The target is a bacterial OB-fold domain-containing protein from Bacteriovoracales, possibly one domain of it: MNKLFLTTLIFILTSCGSSKTFLGQKQGSVYSSTILKRNPSDGAEVALKARIHKKLKNNYYLVQDQEGMILVRIPEKLFGLDTDYNYQTLFLLKGETDNESKHFYVEIEELEVIKP

The starting design is a minibinder of 68 residues: SNMDQLRALIDKVSSILAKIAASGDSEEREDLILDLFAAVQELADFIDDNPDPELRAVFDEFIPKVPP

This is the structural model for those sequences.
Amino acid sequence: MNKLFLTTLIFILTSCGSSKTFLGQKQGSVYSSTILKRNPSDGAEVALKARIHKKLKNNYYLVQDQEGMILVRIPEKLFGLDTDYNYQTLFLLKGETDNESKHFYVEIEELEVIKP
Amino acid sequence: SNMDQLRALIDKVSSILAKIAASGDSEEREDLILDLFAAVQELADFIDDNPDPELRAVFDEFIPKVPP
């Protein structure tokens, strides 16, 4: 139901005049996979620290933290050409929850490798 | 048993994968992909709730990690 607001915000960010500070300045809370799955909101800004367990179809990924596994979608452009990872690479994944399809997931808007 | 339940969840994912492989470029395929994601999350949730090394080994064989 609220996808129009999210689409409009994304459209503004992707048209002329987009601001990198908007994408990089959101200070969402870091949640565990368990907390996110127990409270499957739609359109909430969230962050999680997780490793990529498996790449699935359509840029979906099964990611894993210390509590469990959760689905995220990571648009390919977010990896950049020089993002190298394996199953041990820890990411900070920031995005918005989506609970409008048959499955709950996080649409990732920003990712960063967390160095040891 | 938890192994029987795990194998049932794996069979569910495998069945959806087979249907996707048999489908054409259609609306049915898109819906099947959504069913796949839901089934994968259900399988992952079962593993999360039942941290048995034998169950995990079977899961990891079916859903292998990304390469090192």
């Amino acid at each position: 139901m609220n996808k129009l607001f999210l689409t409009t915000l994304i459209f503004i960010l992707t048209s002329c005049g987009s601001s990198k500070t908007f994408l990089g300045q959101k200070q969402g809370s870091v949640y565990s996979s368990t907390i996110l799955k127990r409270n499957p909101s739609d359109g909430a800004e969230v962050a999680l620290k997780a490793r990529i367990h498996k790449k699935l179809k359509n840029n979906y990924y099964l990611v894993q933290d210390q509590e469990g596994m959760i689905l995220v979608r990571i648009p390919e452009k977010l990896f950049g050409l020089d993002t190298d990872y394996n199953y041990q690479t820890l990411f900070l994944l920031k995005g918005e929850t989506d609970n409008e399809s048959k499955h709950f997931y996080v649409e990732i808007e920003e990712l960063e490798v967390i160095k040891p | 048993s938890n192994m029987d339940q795990l194998r049932a969840l794996i069979d569910k994912v495998s069945s959806i994968l087979a249907k996707i492989a048999a489908s054409g470029d259609s609306e049915e395929r898109e819906d099947l992909i959504l069913d796949l994601f839901a089934a994968v999350q259900e399988l992952a949730d079962f593993i999360d709730d039942n941290p048995d090394p034998e169950l995990r080994a079977v899961f990891d064989e079916f859903i292998p990690k990304v390469p090192p």

The site lies mostly on the target's strands, where Leu56, Tyr60, Leu62, Met69 and Leu71 offer a largely nonpolar surface. Around them are polar residues such as His53 and Gln64 and several lysines, including Lys37, Lys54, Lys57 and Lys102. The binder meets this surface mainly with its second and third helices and its closing loop. All structures and binding effects here are inferred by computation, not observed in experiments. Each design is compared with the incumbent, the best design so far.

The binder's Arg56, in the third helix, forms a hydrogen bond with the target's Gln64. What does Arg56→Met do to the predicted strength of the complex? It weakens it greatly. The design has no reliable bound position, so its contacts are unknown. Methionine keeps much of arginine's length but lacks its charge and hydrogen-bond donors, which suggests that the polar tip matters.

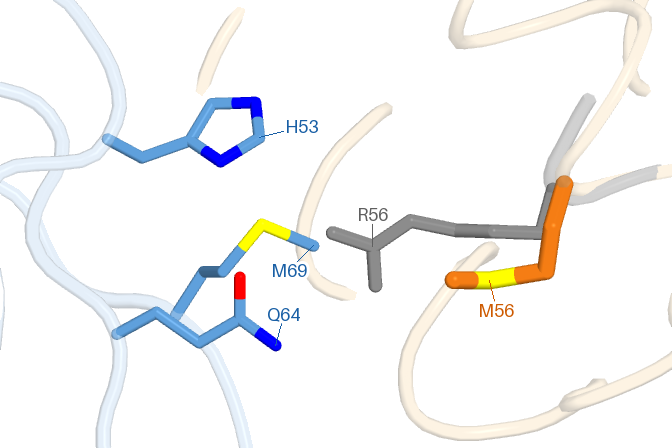
Arg56→Met is overlaid on the incumbent's pose, with the old side chain in gray, the new one in orange and the target's His53, Gln64 and Met69 in blue. Here and below, any dashes link polar atoms that lie close in one sampled model; the text goes by what most predictions agree on, which may be fewer bonds.

Pro64, late in the binder's third helix, only grazes the target's His53 and Lys54. Does Pro64→Ala hurt or help predicted binding? It hurts badly, leaving the binder's placement uncertain. Such faint contacts do not explain the loss, though proline's rigid ring may help direct the end of the chain.

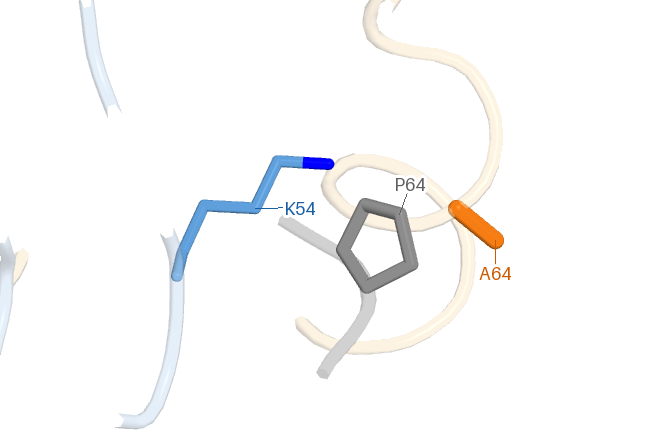
Pro64→Ala is laid onto the incumbent's pose beside the target's Lys54.

In the binder's second helix, Asp31 forms a salt bridge with the target's Lys102. Is it true or false that Asp31→Glu strengthens binding? False: predicted binding is far weaker, and no trustworthy arrangement emerges. The charge is unchanged, so glutamate's extra length may be responsible, but the contact alone does not account for so large an effect.

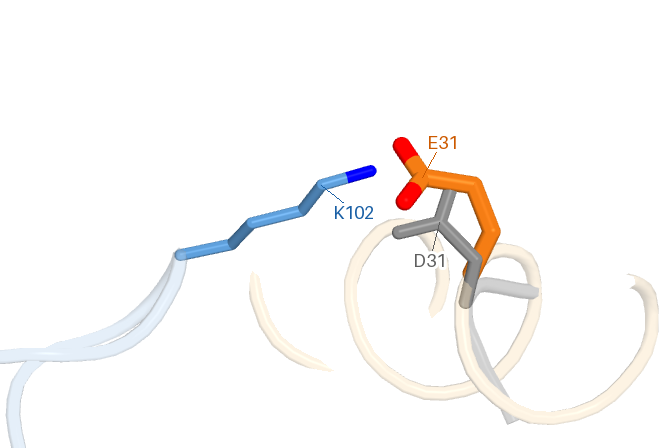
Asp31→Glu appears on the incumbent's pose with the target's Lys102.

Val66, in the binder's closing loop, nestles among the target's Ile52, Lys54, Tyr85, Asn86 and Tyr87 and shares a backbone hydrogen bond with its His53. How does Val66→Tyr affect the modelled strength of the complex? It weakens it. The backbone bond survives, and the tyrosine gains contact with the target's His53 and Lys55 while leaving Lys54 and Tyr85. The large ring probably cannot settle where the compact valine does.

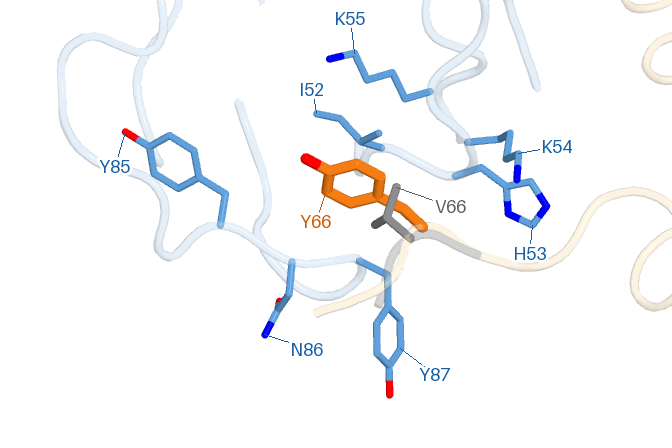
Val66→Tyr is shown among the target's Ile52 through Lys55 and Tyr85 through Tyr87.

The binder's Asp45, in the second helix, makes a salt bridge with the target's Lys37. Would you say Asp45→Tyr hurts or helps? It is predicted to hurt binding severely, and the complex cannot be modelled with confidence. A bulky, neutral ring presumably cannot replace a negative charge beside the lysine.

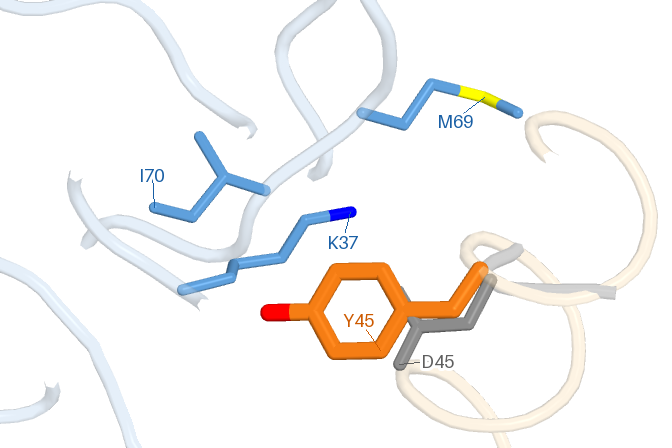
Asp45→Tyr is overlaid on the incumbent's pose near the target's Lys37, Met69 and Ile70.

Val40, also in the binder's second helix, rests against the target's Leu62. True or false: does Val40→Thr strengthen binding? False, as computed binding falls sharply and the binder has no clear placement. Threonine has nearly valine's shape, with a hydroxyl in place of one methyl group. The likely cost is burying that polar group against a nonpolar surface, where it gives up water without gaining a partner.

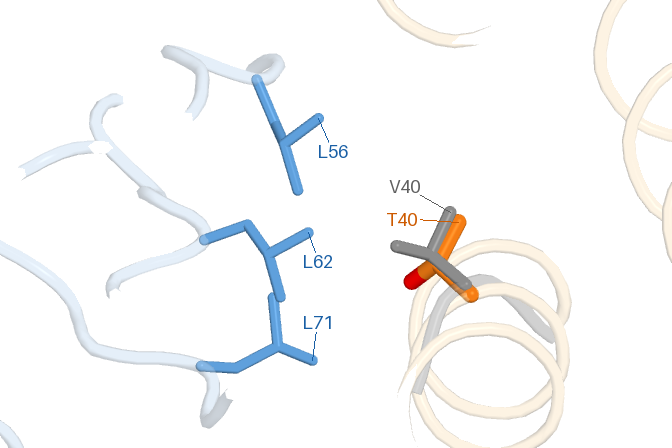
Val40→Thr is drawn on the incumbent's pose with the target's Leu56, Leu62 and Leu71.

Near the end of that helix, the binder's Asp48 forms a salt bridge with the target's Lys37, lies against its Gly68 and hydrogen-bonds to the backbone of its Met69. What does Asp48→Gln do to the complex? It is expected to weaken it greatly, and no dependable bound structure results. Glutamine is neutral and longer, so it gives up the charge pairing and may also overshoot the backbone partner.

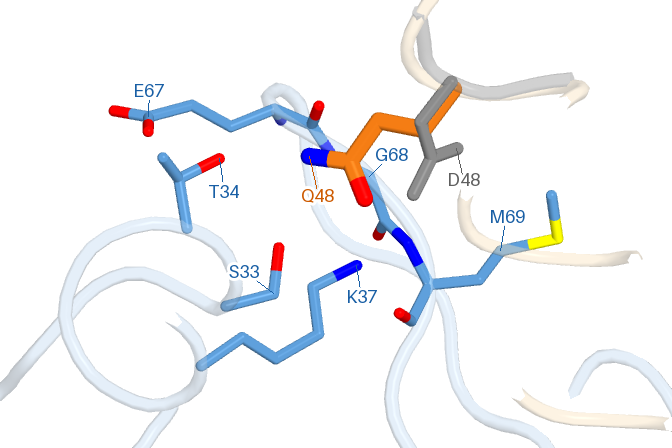
Asp48→Gln is set on the incumbent's pose near target residues including Lys37, Gly68 and Met69.

Return to the binder's Asp45 and its salt bridge with the target's Lys37. Does Asp45→Gln hurt or help predicted binding? It hurts a great deal, again leaving the binding arrangement unresolved. Since a flexible polar side chain fares poorly just as a large ring does, the missing negative charge is a likelier explanation than bulk alone.

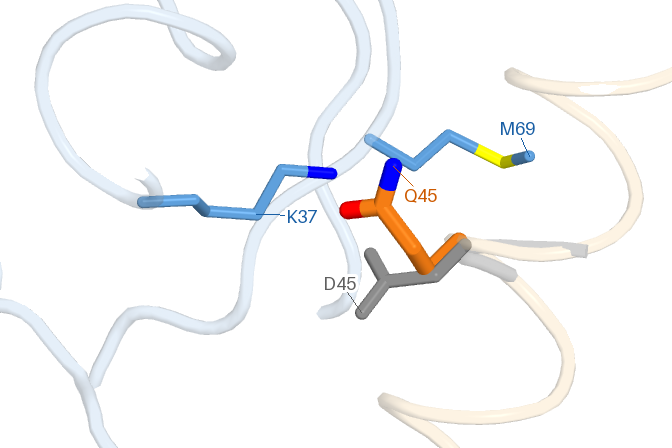
Asp45→Gln is laid onto the incumbent's pose beside the target's Lys37 and Met69.

Asp35, in the binder's second helix, pairs its charge with the target's Lys102. Is it true that Asp35→Phe strengthens binding? No, modelled binding is much weaker, and the binder cannot be placed reliably. Phenylalanine cannot form the salt bridge, and it probably puts an oily ring in a spot better suited to charge and water.

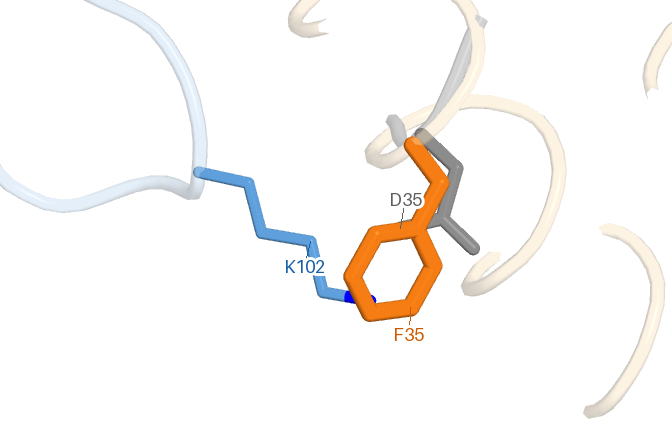
Asp35→Phe appears on the incumbent's pose next to the target's Lys102.

On the same helix, the binder's Phe37 sits among the target's Leu56, Lys57, Tyr60 and His103. What does Phe37→Tyr do to the computed strength of the complex? It lowers it sharply, with no convincing bound structure to inspect. The only addition is a hydroxyl at the ring's tip, so the pocket may lack either the room or a hydrogen-bond partner for it.

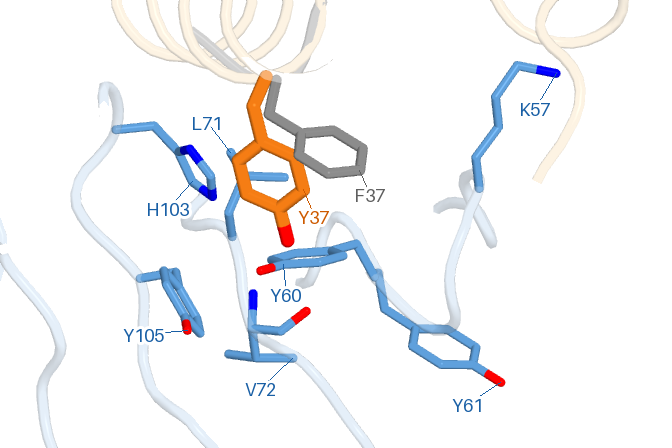
Phe37→Tyr is overlaid on the incumbent's pose among target residues including Lys57, Tyr60, Leu71 and His103.

Ile33, a turn earlier in the binder, leans on the target's Lys57. Can you say whether Ile33→Met hurts or helps? It hurts predicted binding. Methionine keeps that contact and also reaches the target's Asn58. However, the binder's Asp31 loses its salt bridge to the target's Lys102, and the binder's Leu36 parts from the target's Lys57. The longer side chain may gain its contact by shifting its neighbours.

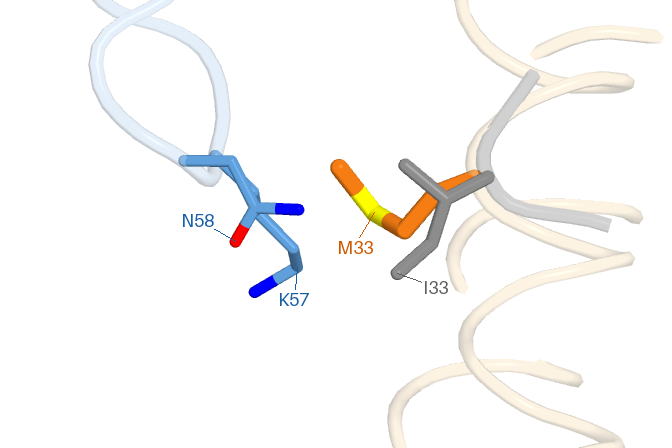
Ile33→Met is shown with the target's Lys57 and Asn58.

The binder's Leu34, in the second helix, lies against the target's Lys102. True or false: does Leu34→Asp strengthen binding? True, predicted binding improves greatly, and this design becomes the incumbent. Asp34 makes only glancing contact with the target's Lys102 and His103, while the binder's Glu30 gains a hydrogen bond to the target's Asn58. The aspartate's own contacts do not explain so large a gain. Its negative charge may suit the lysine-rich surroundings even without a direct salt bridge.

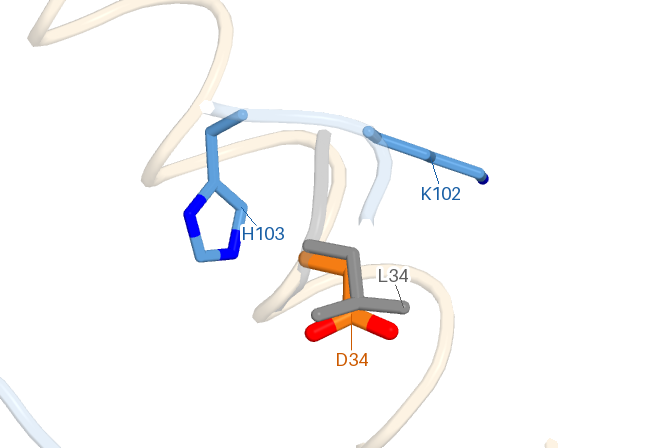
Leu34→Asp is shown beside the target's Lys102 and His103.

With Asp34 carried forward, consider the binder's Phe59, which touches the target's Met69 from the third helix. What does Phe59→Tyr do to the predicted strength of the complex? It strengthens it, and the new incumbent carries both Asp34 and Tyr59. The ring stays against Met69 and now also contacts the target's His53 and hydrogen-bonds to it, a plausible source of the gain.

Other contacts shift too. The binder's Ala44 gains contact with the target's Leu62, its Ile63 makes a backbone hydrogen bond to the target's Lys54, and its Arg29 comes near the like charge of the target's Lys57. The binder's Asp31 loses its salt bridge to the target's Lys102, while its Ile33 and Gln41 part from the target's Asn58 and Leu71, respectively.

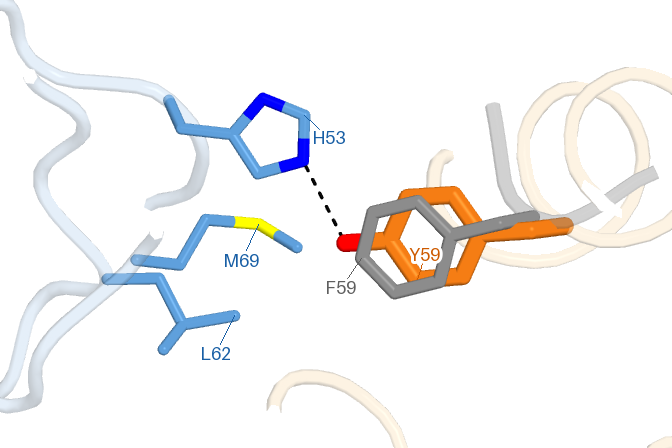
Phe59→Tyr is drawn with the target's His53, Leu62 and Met69.

In this incumbent, the binder's Phe37 contacts the target's Leu56, Lys57, Tyr60, Leu71 and His103. Does Phe37→Leu hurt or help? Neither: predicted binding is about the same, and the incumbent keeps Phe37. Leucine retains all those partners except Lys57. Taken with the tyrosine result at this position, this suggests that the pocket needs a nonpolar side chain, though not necessarily an aromatic one.

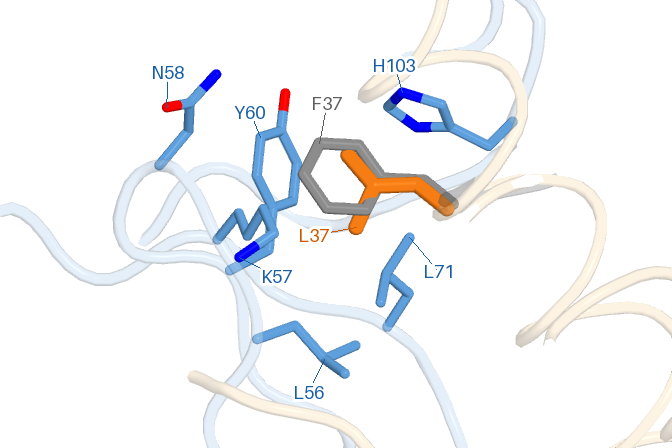
Phe37→Leu is shown among the target's Leu56, Lys57, Asn58, Tyr60, Leu71 and His103.

The binder's Arg56 now only brushes the target's His53 and Gln64. Is it true or false that Arg56→Glu strengthens binding? False: computed binding is far weaker, and no reliable complex emerges. Those light contacts do not explain the drop. Since methionine also fares badly here, arginine's charge or hydrogen bonding may support the binder's own structure or its alignment on the target.

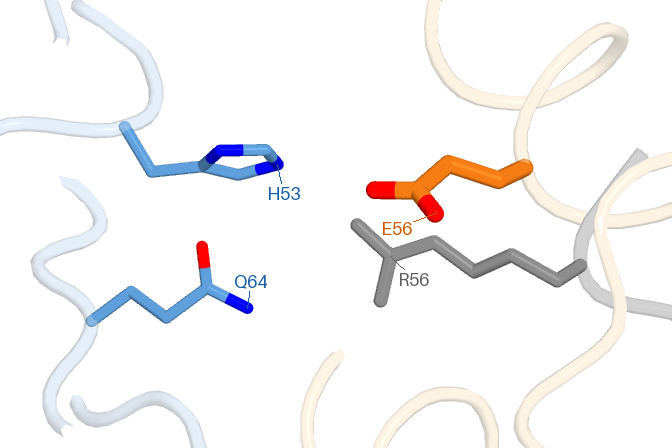
Arg56→Glu is laid onto the incumbent's pose near the target's His53 and Gln64.

Ala44, in the binder's second helix, fits against the target's Leu62 and Met69. What does Ala44→Val do to the modelled strength of the complex? Nothing notable, so the incumbent keeps Ala44. Valine touches the same residues, suggesting that there is room for a little more bulk but no reward for it.

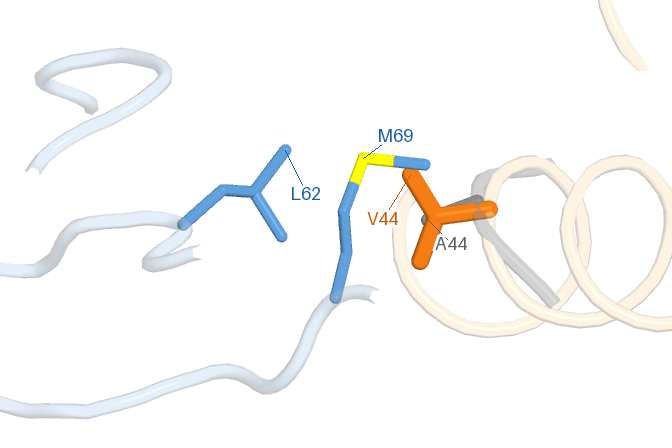
Ala44→Val is shown against the target's Leu62 and Met69.

The best design overall carries Leu34→Asp and Phe59→Tyr, has a confidently modelled interface, and is predicted to bind far better than the starting design: SNMDQLRALIDKVSSILAKIAASGDSEEREDLIDDLFAAVQELADFIDDNPDPELRAVYDEFIPKVPP

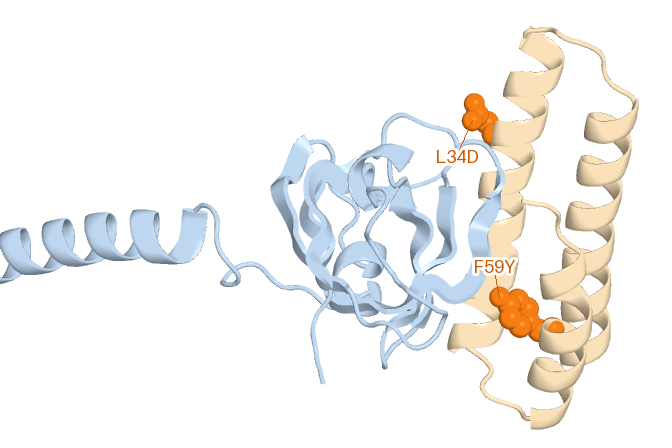
The whole final complex is shown with the target in pale blue, the binder in pale orange and the side chains changed by Leu34→Asp and Phe59→Tyr as orange spheres.

Against this target, the predictions favor a nonpolar centre flanked by acidic side chains. In the centre, the binder does best with phenylalanine or leucine at position 37, valine at 40 and alanine or valine at 44, together covering the target's Leu56, Tyr60, Leu62, Met69 and Leu71. On the flanks, the binder's Asp45 and Asp48 pair with the target's Lys37, and its Asp35 pairs with the target's Lys102, with aspartate preferred to leucine at neighbouring position 34. Further along the binder, the predictions favor tyrosine at 59, where it can hydrogen-bond to the target's His53, along with keeping Arg56, Pro64 and Val66.

The same predictions argue against adding a hydroxyl at binder position 37 or 40, removing the charge at 35, 45 or 48, and using longer side chains at 31, 33 or 66. They also advise caution with residues such as the binder's Arg56 and Pro64, which can be costly to replace even when they make little contact with the target.